Substitutions in a minibinder against an ImmA/IrrE family metallo-endopeptidase

The target was an ImmA/IrrE family metallo-endopeptidase from Bacteroidales.

Target sequence: MFRAKTGINLSEPIGAKTLLRKLKITTMYRPLSENSYGISCKSKSGRMFMMVNSNSTRGRQHFTIAHELYHLFYDESPVPHMCRETISEVERNANLFASALLLPREGLLSMLSPKEVSNRDIDLSTILKMEQLFEVSRINLLVRLKECNLISKAQFEEIKSIPVKKSAMEYGYDLSLYNPGNEGVVISDFGEKARILFERGKISEGHYLELLNLISDYHEEN

Starting binder: MSRRKGRKLTPEELEQEQINEVFAFELKYGIPDLEEDSIEEKIDFAEFILQINEAFKNLGVPLQKKFIKKVKKTLKKLKKEQKKRK

Folding the sequences together gives this model.
């Protein structure tokens, strides 16, 4: 129960940047190649680092963070002779973890009308509300809804065929979720630590100001 | 923005410099609890930086060689000091 252990409500959406700060995971958003979504590393003493591909859409970035959280908290070190199927299973479990973490069944159910539940036929307007509220891609939402038995296979294929950006725009939604963002953002407690060290006399004022200038350019909003 | 050697840094060079400074700061001042890290914690963090750099090399964005040399030198010194205390 990752949500319960981290003090997150069991059914509400997750603010990824707030979660990363709470977990003290130093995170950097940088442009990576199309085939790389992100990486994470954990030290022996439990220090955690994550890099997220800023060329991915914001919805994909959100899923990447959840996927990498599985590796940071639940992944075991691979045995050198493990086959690729074992590696594929770990990645499959990371995806299942991320899907359940971002899209809790109770949160999804709370947004459905009795007719939508009984028919397993969810209105496009409800789909758009869900992806915006939980900040996920259309496909991740559809996969999760099918995993929860909340849509039929026919409904899955019907919604999947609908142009994502166009439908969101037609319903008046901001399109930032469906576009890249966050390039150059750094999430860390570096500034807080630098201030405390300066106040304790461990670094000079000049050094402190130099460190602040370093981080201020990366903490600017998109 | 800090400028080294009087030339303007590219955006990529600037990002790498800022990453290096975050890690250098944490290595020197001993984070996580705002108390000075034990020798074991400093060793662990230095090894962590080297591990991260291997991942960065696989992504084509290695940390600066000068910084990595400094980390390795610091790690060697810390391990010597650790042996003396035993």

All structures and binding outcomes here are computed predictions, with no laboratory measurements behind them.

1. Phe48→Glu, in the binder's second helix, was predicted to diminish binding sharply. The phenylalanine had nestled against target Cys41, Lys42, Ser43, Arg47, Met48 and Phe49, whereas the glutamate candidate could not be placed reliably. A charge probably made a poor replacement for that broad nonpolar ring. The starting design remained the incumbent.

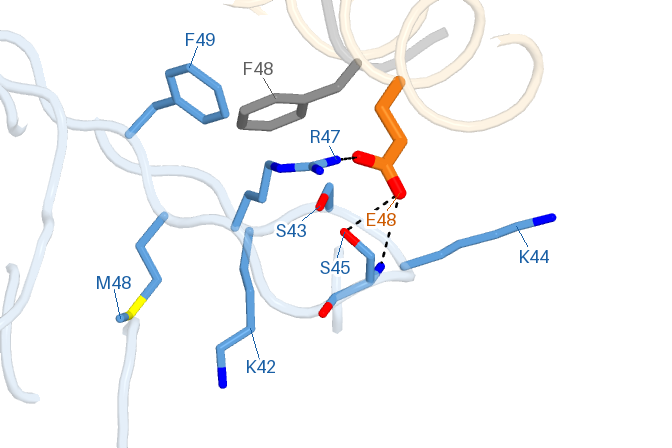
Phe48→Glu, with the old side chain in gray, the new in orange, and target residues including Lys42, Arg47 and Phe49 in blue. Dashes in these pictures mark polar contacts in a single prediction; a bond that most other predictions lack is treated as absent in the text.

2. Glu12→Leu, in the first helix, was expected to help. Glutamate had found no lasting partner, while leucine rested against target Pro31 and Glu183. Adding nonpolar surface and removing a negative charge near Glu183 may both have contributed. This candidate became the incumbent.

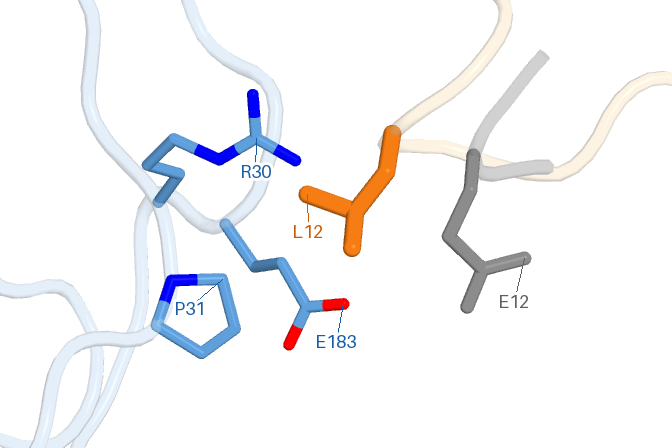
Glu12→Leu beside target Arg30, Pro31 and Glu183.

3. Tyr29→Gln, later in the first helix, was computed to be unfavorable and was dropped. Tyrosine had covered target Leu197 and Ile203, but glutamine only grazed Leu197, suggesting that this greasy patch preferred a ring to a polar amide.

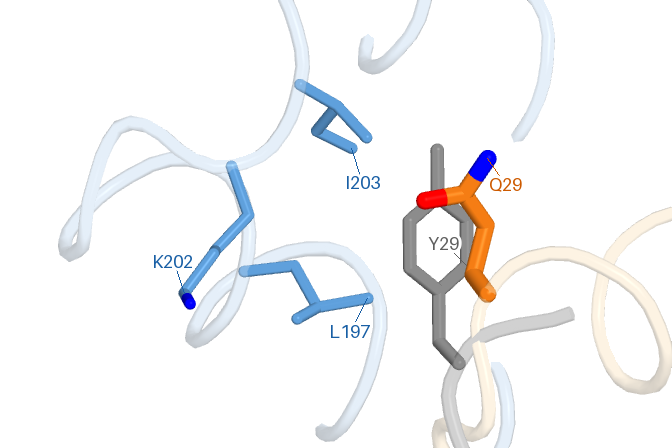
Tyr29→Gln with target Leu197, Lys202 and Ile203.

4. Together, Leu12→Lys and Phe25→Tyr were expected to hurt. Lysine gave up target Pro31 and Glu183 and merely brushed the similarly charged Arg30. Tyrosine, also in the first helix, retained target Phe190, Ala194, Leu197 and Leu211 but lost Ile203. Either substitution could have been responsible, and neither was kept.

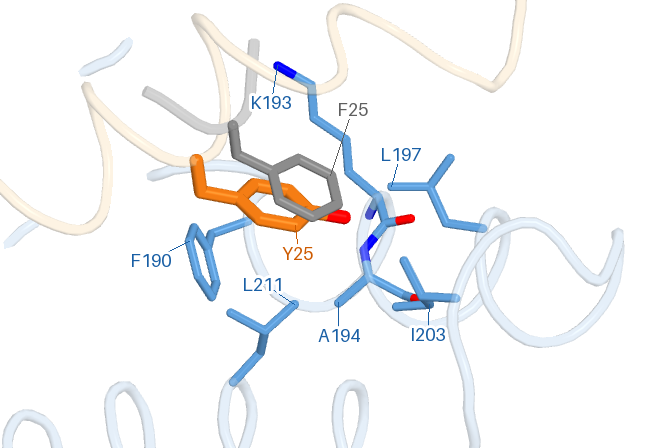
Phe25→Tyr among target Phe190, Leu197, Ile203 and Leu211.

5. The candidate pairing Met1→Val with Leu12→Lys was predicted to diminish binding, so the incumbent stayed. The binder's first residue let go of target Leu214, and Lys12 found no steady partner. Losing the Leu12 contacts was a plausible cause shared with the previous candidate, though lysine was never tried alone.

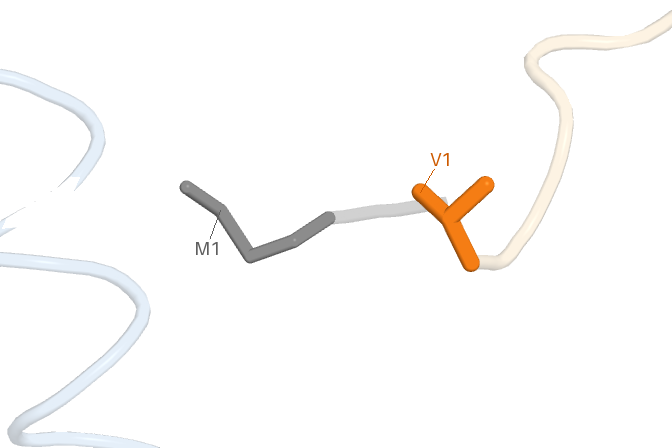
Met1→Val, with the old binder overlaid on the new pose and no target residue near enough to draw.

6. Gln18→Ala was computed to be unfavorable and was discarded. From the first helix, glutamine had reached target Val186, Leu214 and Tyr218, while alanine reached only Leu214. The methyl group was probably too short: even a polar side chain can supply useful packing.

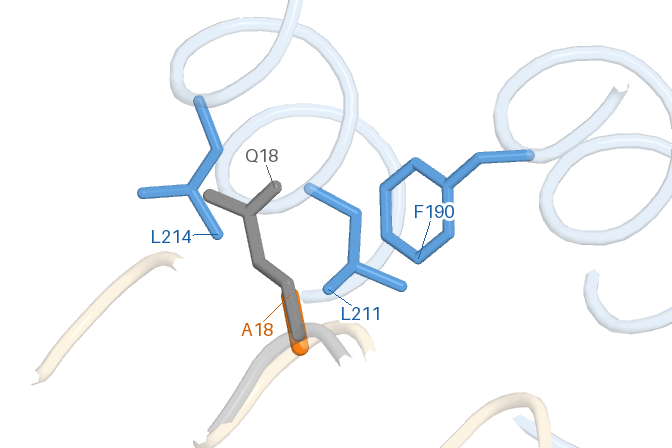
Gln18→Ala near target Phe190, Leu211 and Leu214, with the old binder overlaid on the new pose.

7. Ser2→Lys with Val22→Glu was predicted to boost binding, and both entered the incumbent. Position 2, in the binder's opening loop, had no persistent target contact either way. In the first helix, Glu22 preserved valine's contact with target Phe190 and added a hydrogen bond to Ser188. That bond offered a possible explanation, but the substitutions were not tested separately.

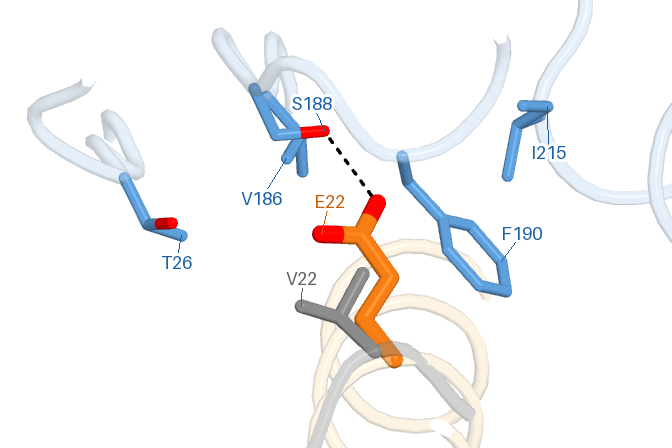
Val22→Glu near target Val186, Ser188 and Phe190.

8. Leu12→Trp plus Phe48→Asn was expected to hurt badly, and the pair was rejected. Tryptophan still lay against target Arg30 and Pro31 and hydrogen-bonded to Glu183. Asparagine, however, kept only target Ser43 from the ring's broad footprint. This echoed the first candidate, although a cost from tryptophan could not be excluded.

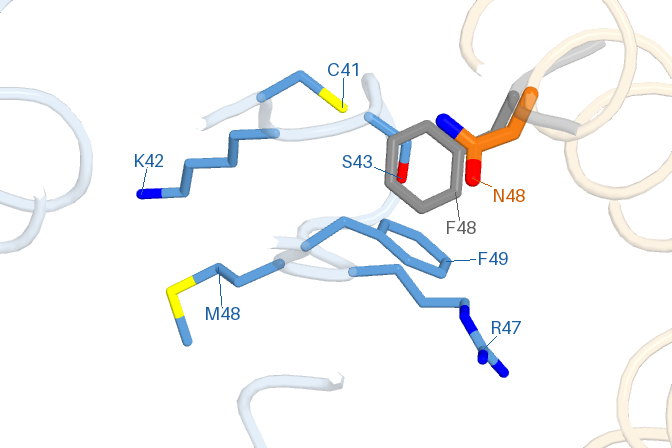
Phe48→Asn with target Cys41, Ser43, Arg47 and Phe49.

9. Combining Glu15→Lys and Asp44→Glu was computed to be unfavorable. In the first helix, position 15 lost a salt bridge to target Arg30 and a hydrogen bond to the target's Tyr29 backbone. In the second, Glu44 kept backbone bonds to target Lys44 and Ser45 but lost bonds to the Ser43 and Ser45 side chains. Both the charge reversal and the longer acid may have disturbed polar pairings. The incumbent stood.

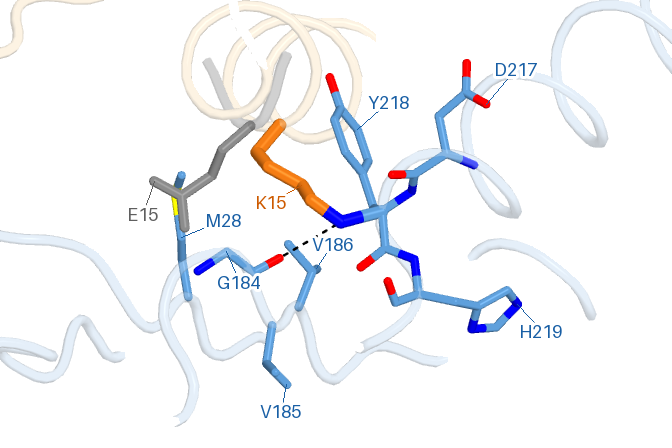
Glu15→Lys near target Gly184, Val186 and Tyr218.

10. Gln16→Phe was predicted to leave binding essentially unchanged and was not adopted. This first-helix position went from skimming target Arg30 to leaning on both Met28 and Arg30. Meanwhile binder Val61 lost its Arg30 contact, perhaps offsetting the gain.

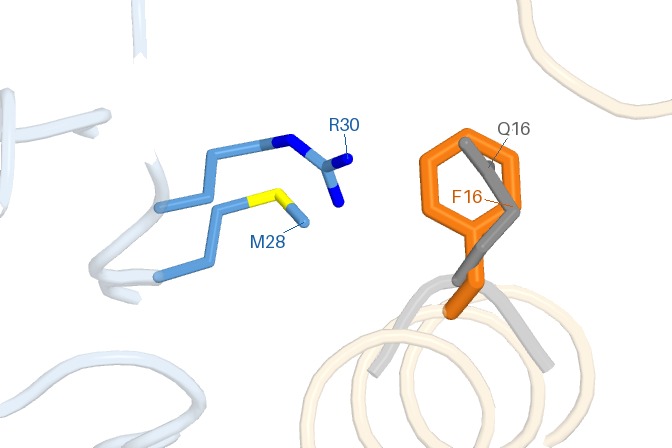
Gln16→Phe beside target Met28 and Arg30.

11. Val61→Ala, in the loop after the second helix, was computed to be neutral. Valine had touched target Arg30 and Met51, while alanine scarcely reached Arg30, so those contacts apparently mattered little. The incumbent kept valine.

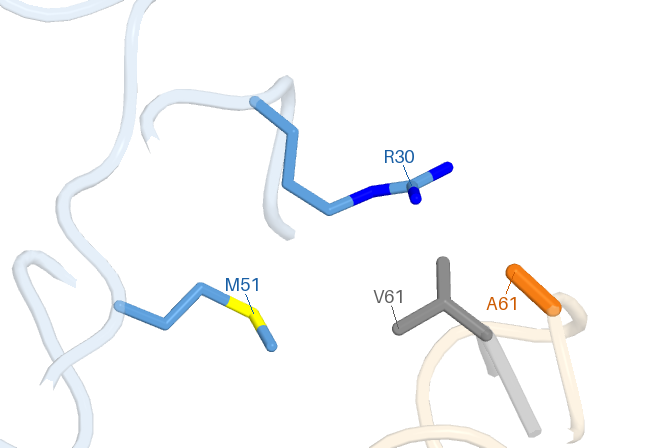
Val61→Ala with target Arg30 and Met51.

12. Leu12→Tyr alongside Glu35→Val was expected to hurt, and neither was retained. Tyrosine held target Arg30 but lost Pro31 and Glu183, and binder Glu15 lost its salt bridge to Arg30. Loop position 35 had no steady target contact before or after. A poorly fitting ring was one possible cause, though an effect from the loop remained open.

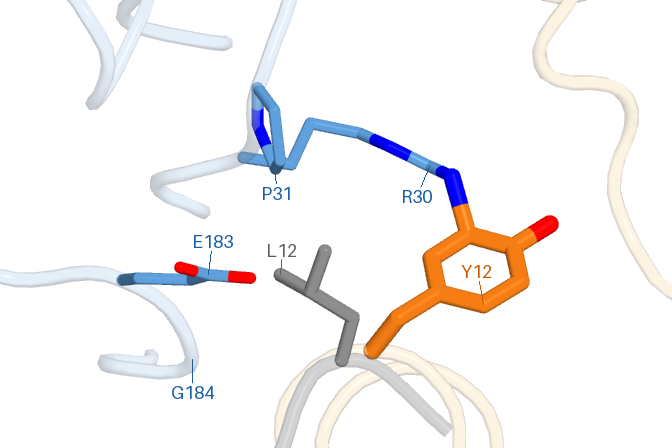
Leu12→Tyr near target Arg30, Pro31 and Glu183.

13. Phe25→Leu was predicted to boost binding and joined the incumbent. Leucine stayed against target Phe190, Leu197 and Leu211 while releasing Lys193 and Ala194. Elsewhere, binder Gln18 gained target Phe190, and binder Leu34 gained target Leu197. The smaller hydrophobic side chain may have let its surroundings settle closer.

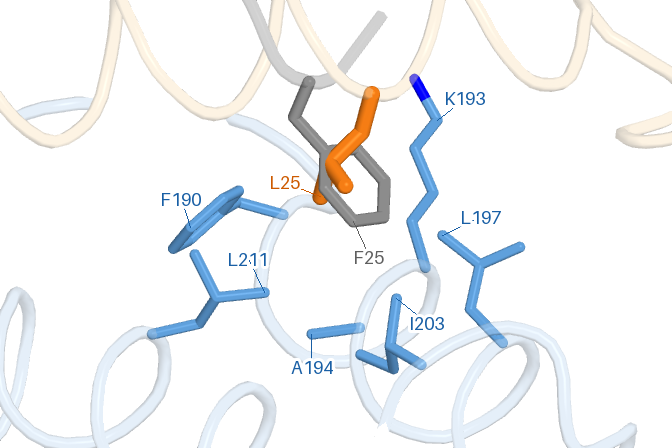
Phe25→Leu among target Phe190, Lys193, Leu197 and Leu211.

14. Glu21→Pro with Leu25→Val was computed to be strongly unfavorable, leaving the incumbent in place. Glu21 had lain along target Phe190, Leu211 and Leu214, beside the Leu25 patch, but this candidate had no dependable bound arrangement to compare. Proline disrupts helical hydrogen bonding, and valine is shorter and less suited to helices than leucine, so either might have unsettled the first helix.

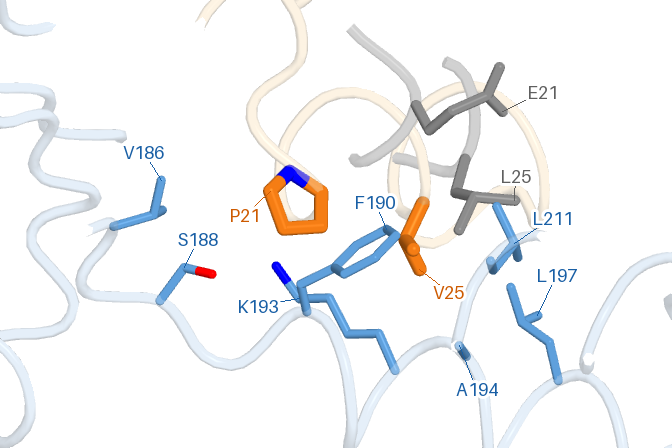
Glu21→Pro and Leu25→Val overlaid on the earlier design's pose, near target Phe190, Leu197 and Leu211.

15. Glu15→Gln and Phe56→Leu were jointly expected to help, and both were carried forward. Glutamine gave up the salt bridge to target Arg30 but bonded to the target backbone at Val185 as well as Tyr29, plausibly because an amide can both donate and accept hydrogen bonds. In the second helix, Leu56 kept target Ile39, Phe49 and Met51 while losing Met28. Neither substitution could be credited alone.

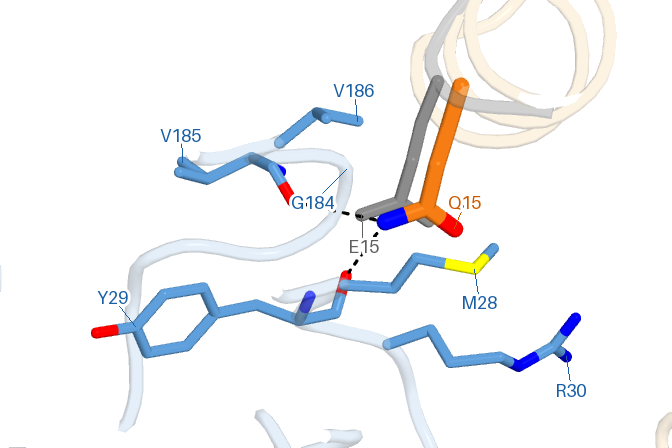
Glu15→Gln with target Met28, Tyr29, Arg30 and Val185.

16. For Pro32→Gly, in the loop between the helices, little change in binding was predicted, and proline stayed. It had contacted target Lys193 and Ile196 and bonded through its backbone to Arg200, whereas glycine only brushed Arg47 and Lys193. The contacts did not readily explain this tolerance.

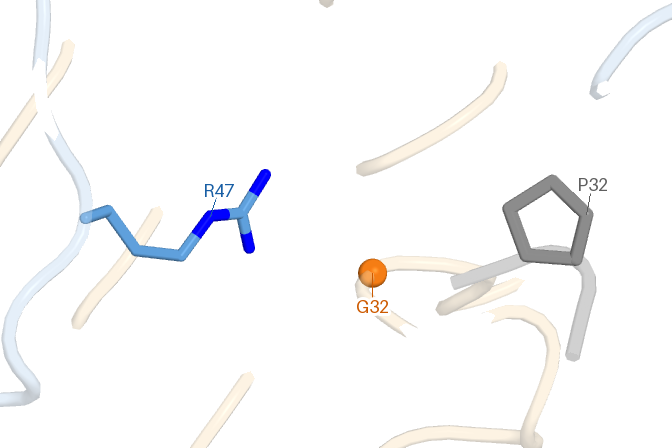
Pro32→Gly near target Arg47, with the old binder overlaid on the new pose.

17. Glu35→Ser with Leu56→Ile was computed to be about level with the incumbent and was not kept. Serine shed a glancing contact with target Arg200, and isoleucine retained Met51 but lost Ile39 and Phe49. Binder Val61 picked up target Met51, possibly compensating.

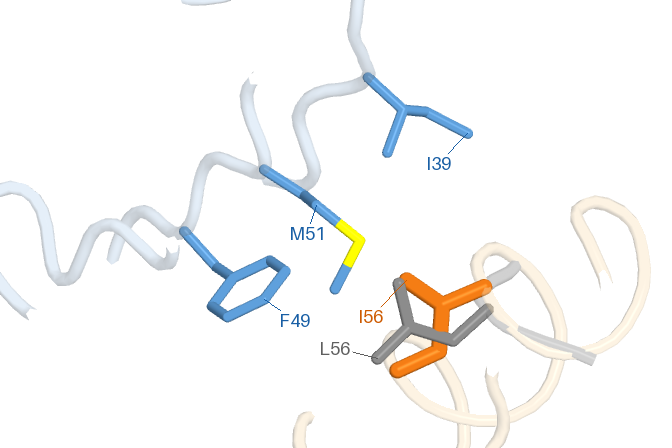
Leu56→Ile beside target Ile39, Phe49 and Met51.

The best design overall was candidate 15, predicted to bind far better than the start, with a confidently modelled interface. It carried Ser2→Lys, Glu12→Leu, Glu15→Gln, Val22→Glu, Phe25→Leu and Phe56→Leu.

Final binder: MKRRKGRKLTPLELQQEQINEEFALELKYGIPDLEEDSIEEKIDFAEFILQINEALKNLGVPLQKKFIKKVKKTLKKLKKEQKKRK

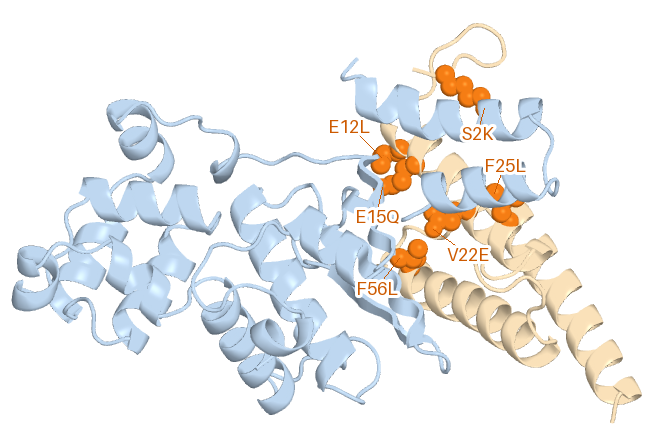
The whole final complex, with the target in pale blue, the binder in pale orange and side chains that differ from the start as orange spheres.

Against this target, the predictions favored well-fitted hydrophobic side chains on both binder helices. Phe48 covered the patch around target Cys41 and Phe49, binder Leu25 and Tyr29 shared the surface around target Leu197, and Leu12 sat by target Pro31. Bigger was not always better, since leucine outdid phenylalanine at binder position 25, but position 18 called for more reach than alanine offered.

Among polar residues, the favored design had Gln15 bonding to the target backbone and Glu22 pairing with target Ser188 and Lys193, though each arrived with a second substitution. Binder positions 16, 32 and 61 tolerated the changes tried, and position 56 appeared to accept several hydrophobic shapes. The predictions argued against trading the rings at binder positions 48 and 29 for smaller polar groups. On the weaker evidence of paired substitutions, they also disfavored lysine or aromatics at 12, lysine at 15, and proline at 21 combined with valine at 25.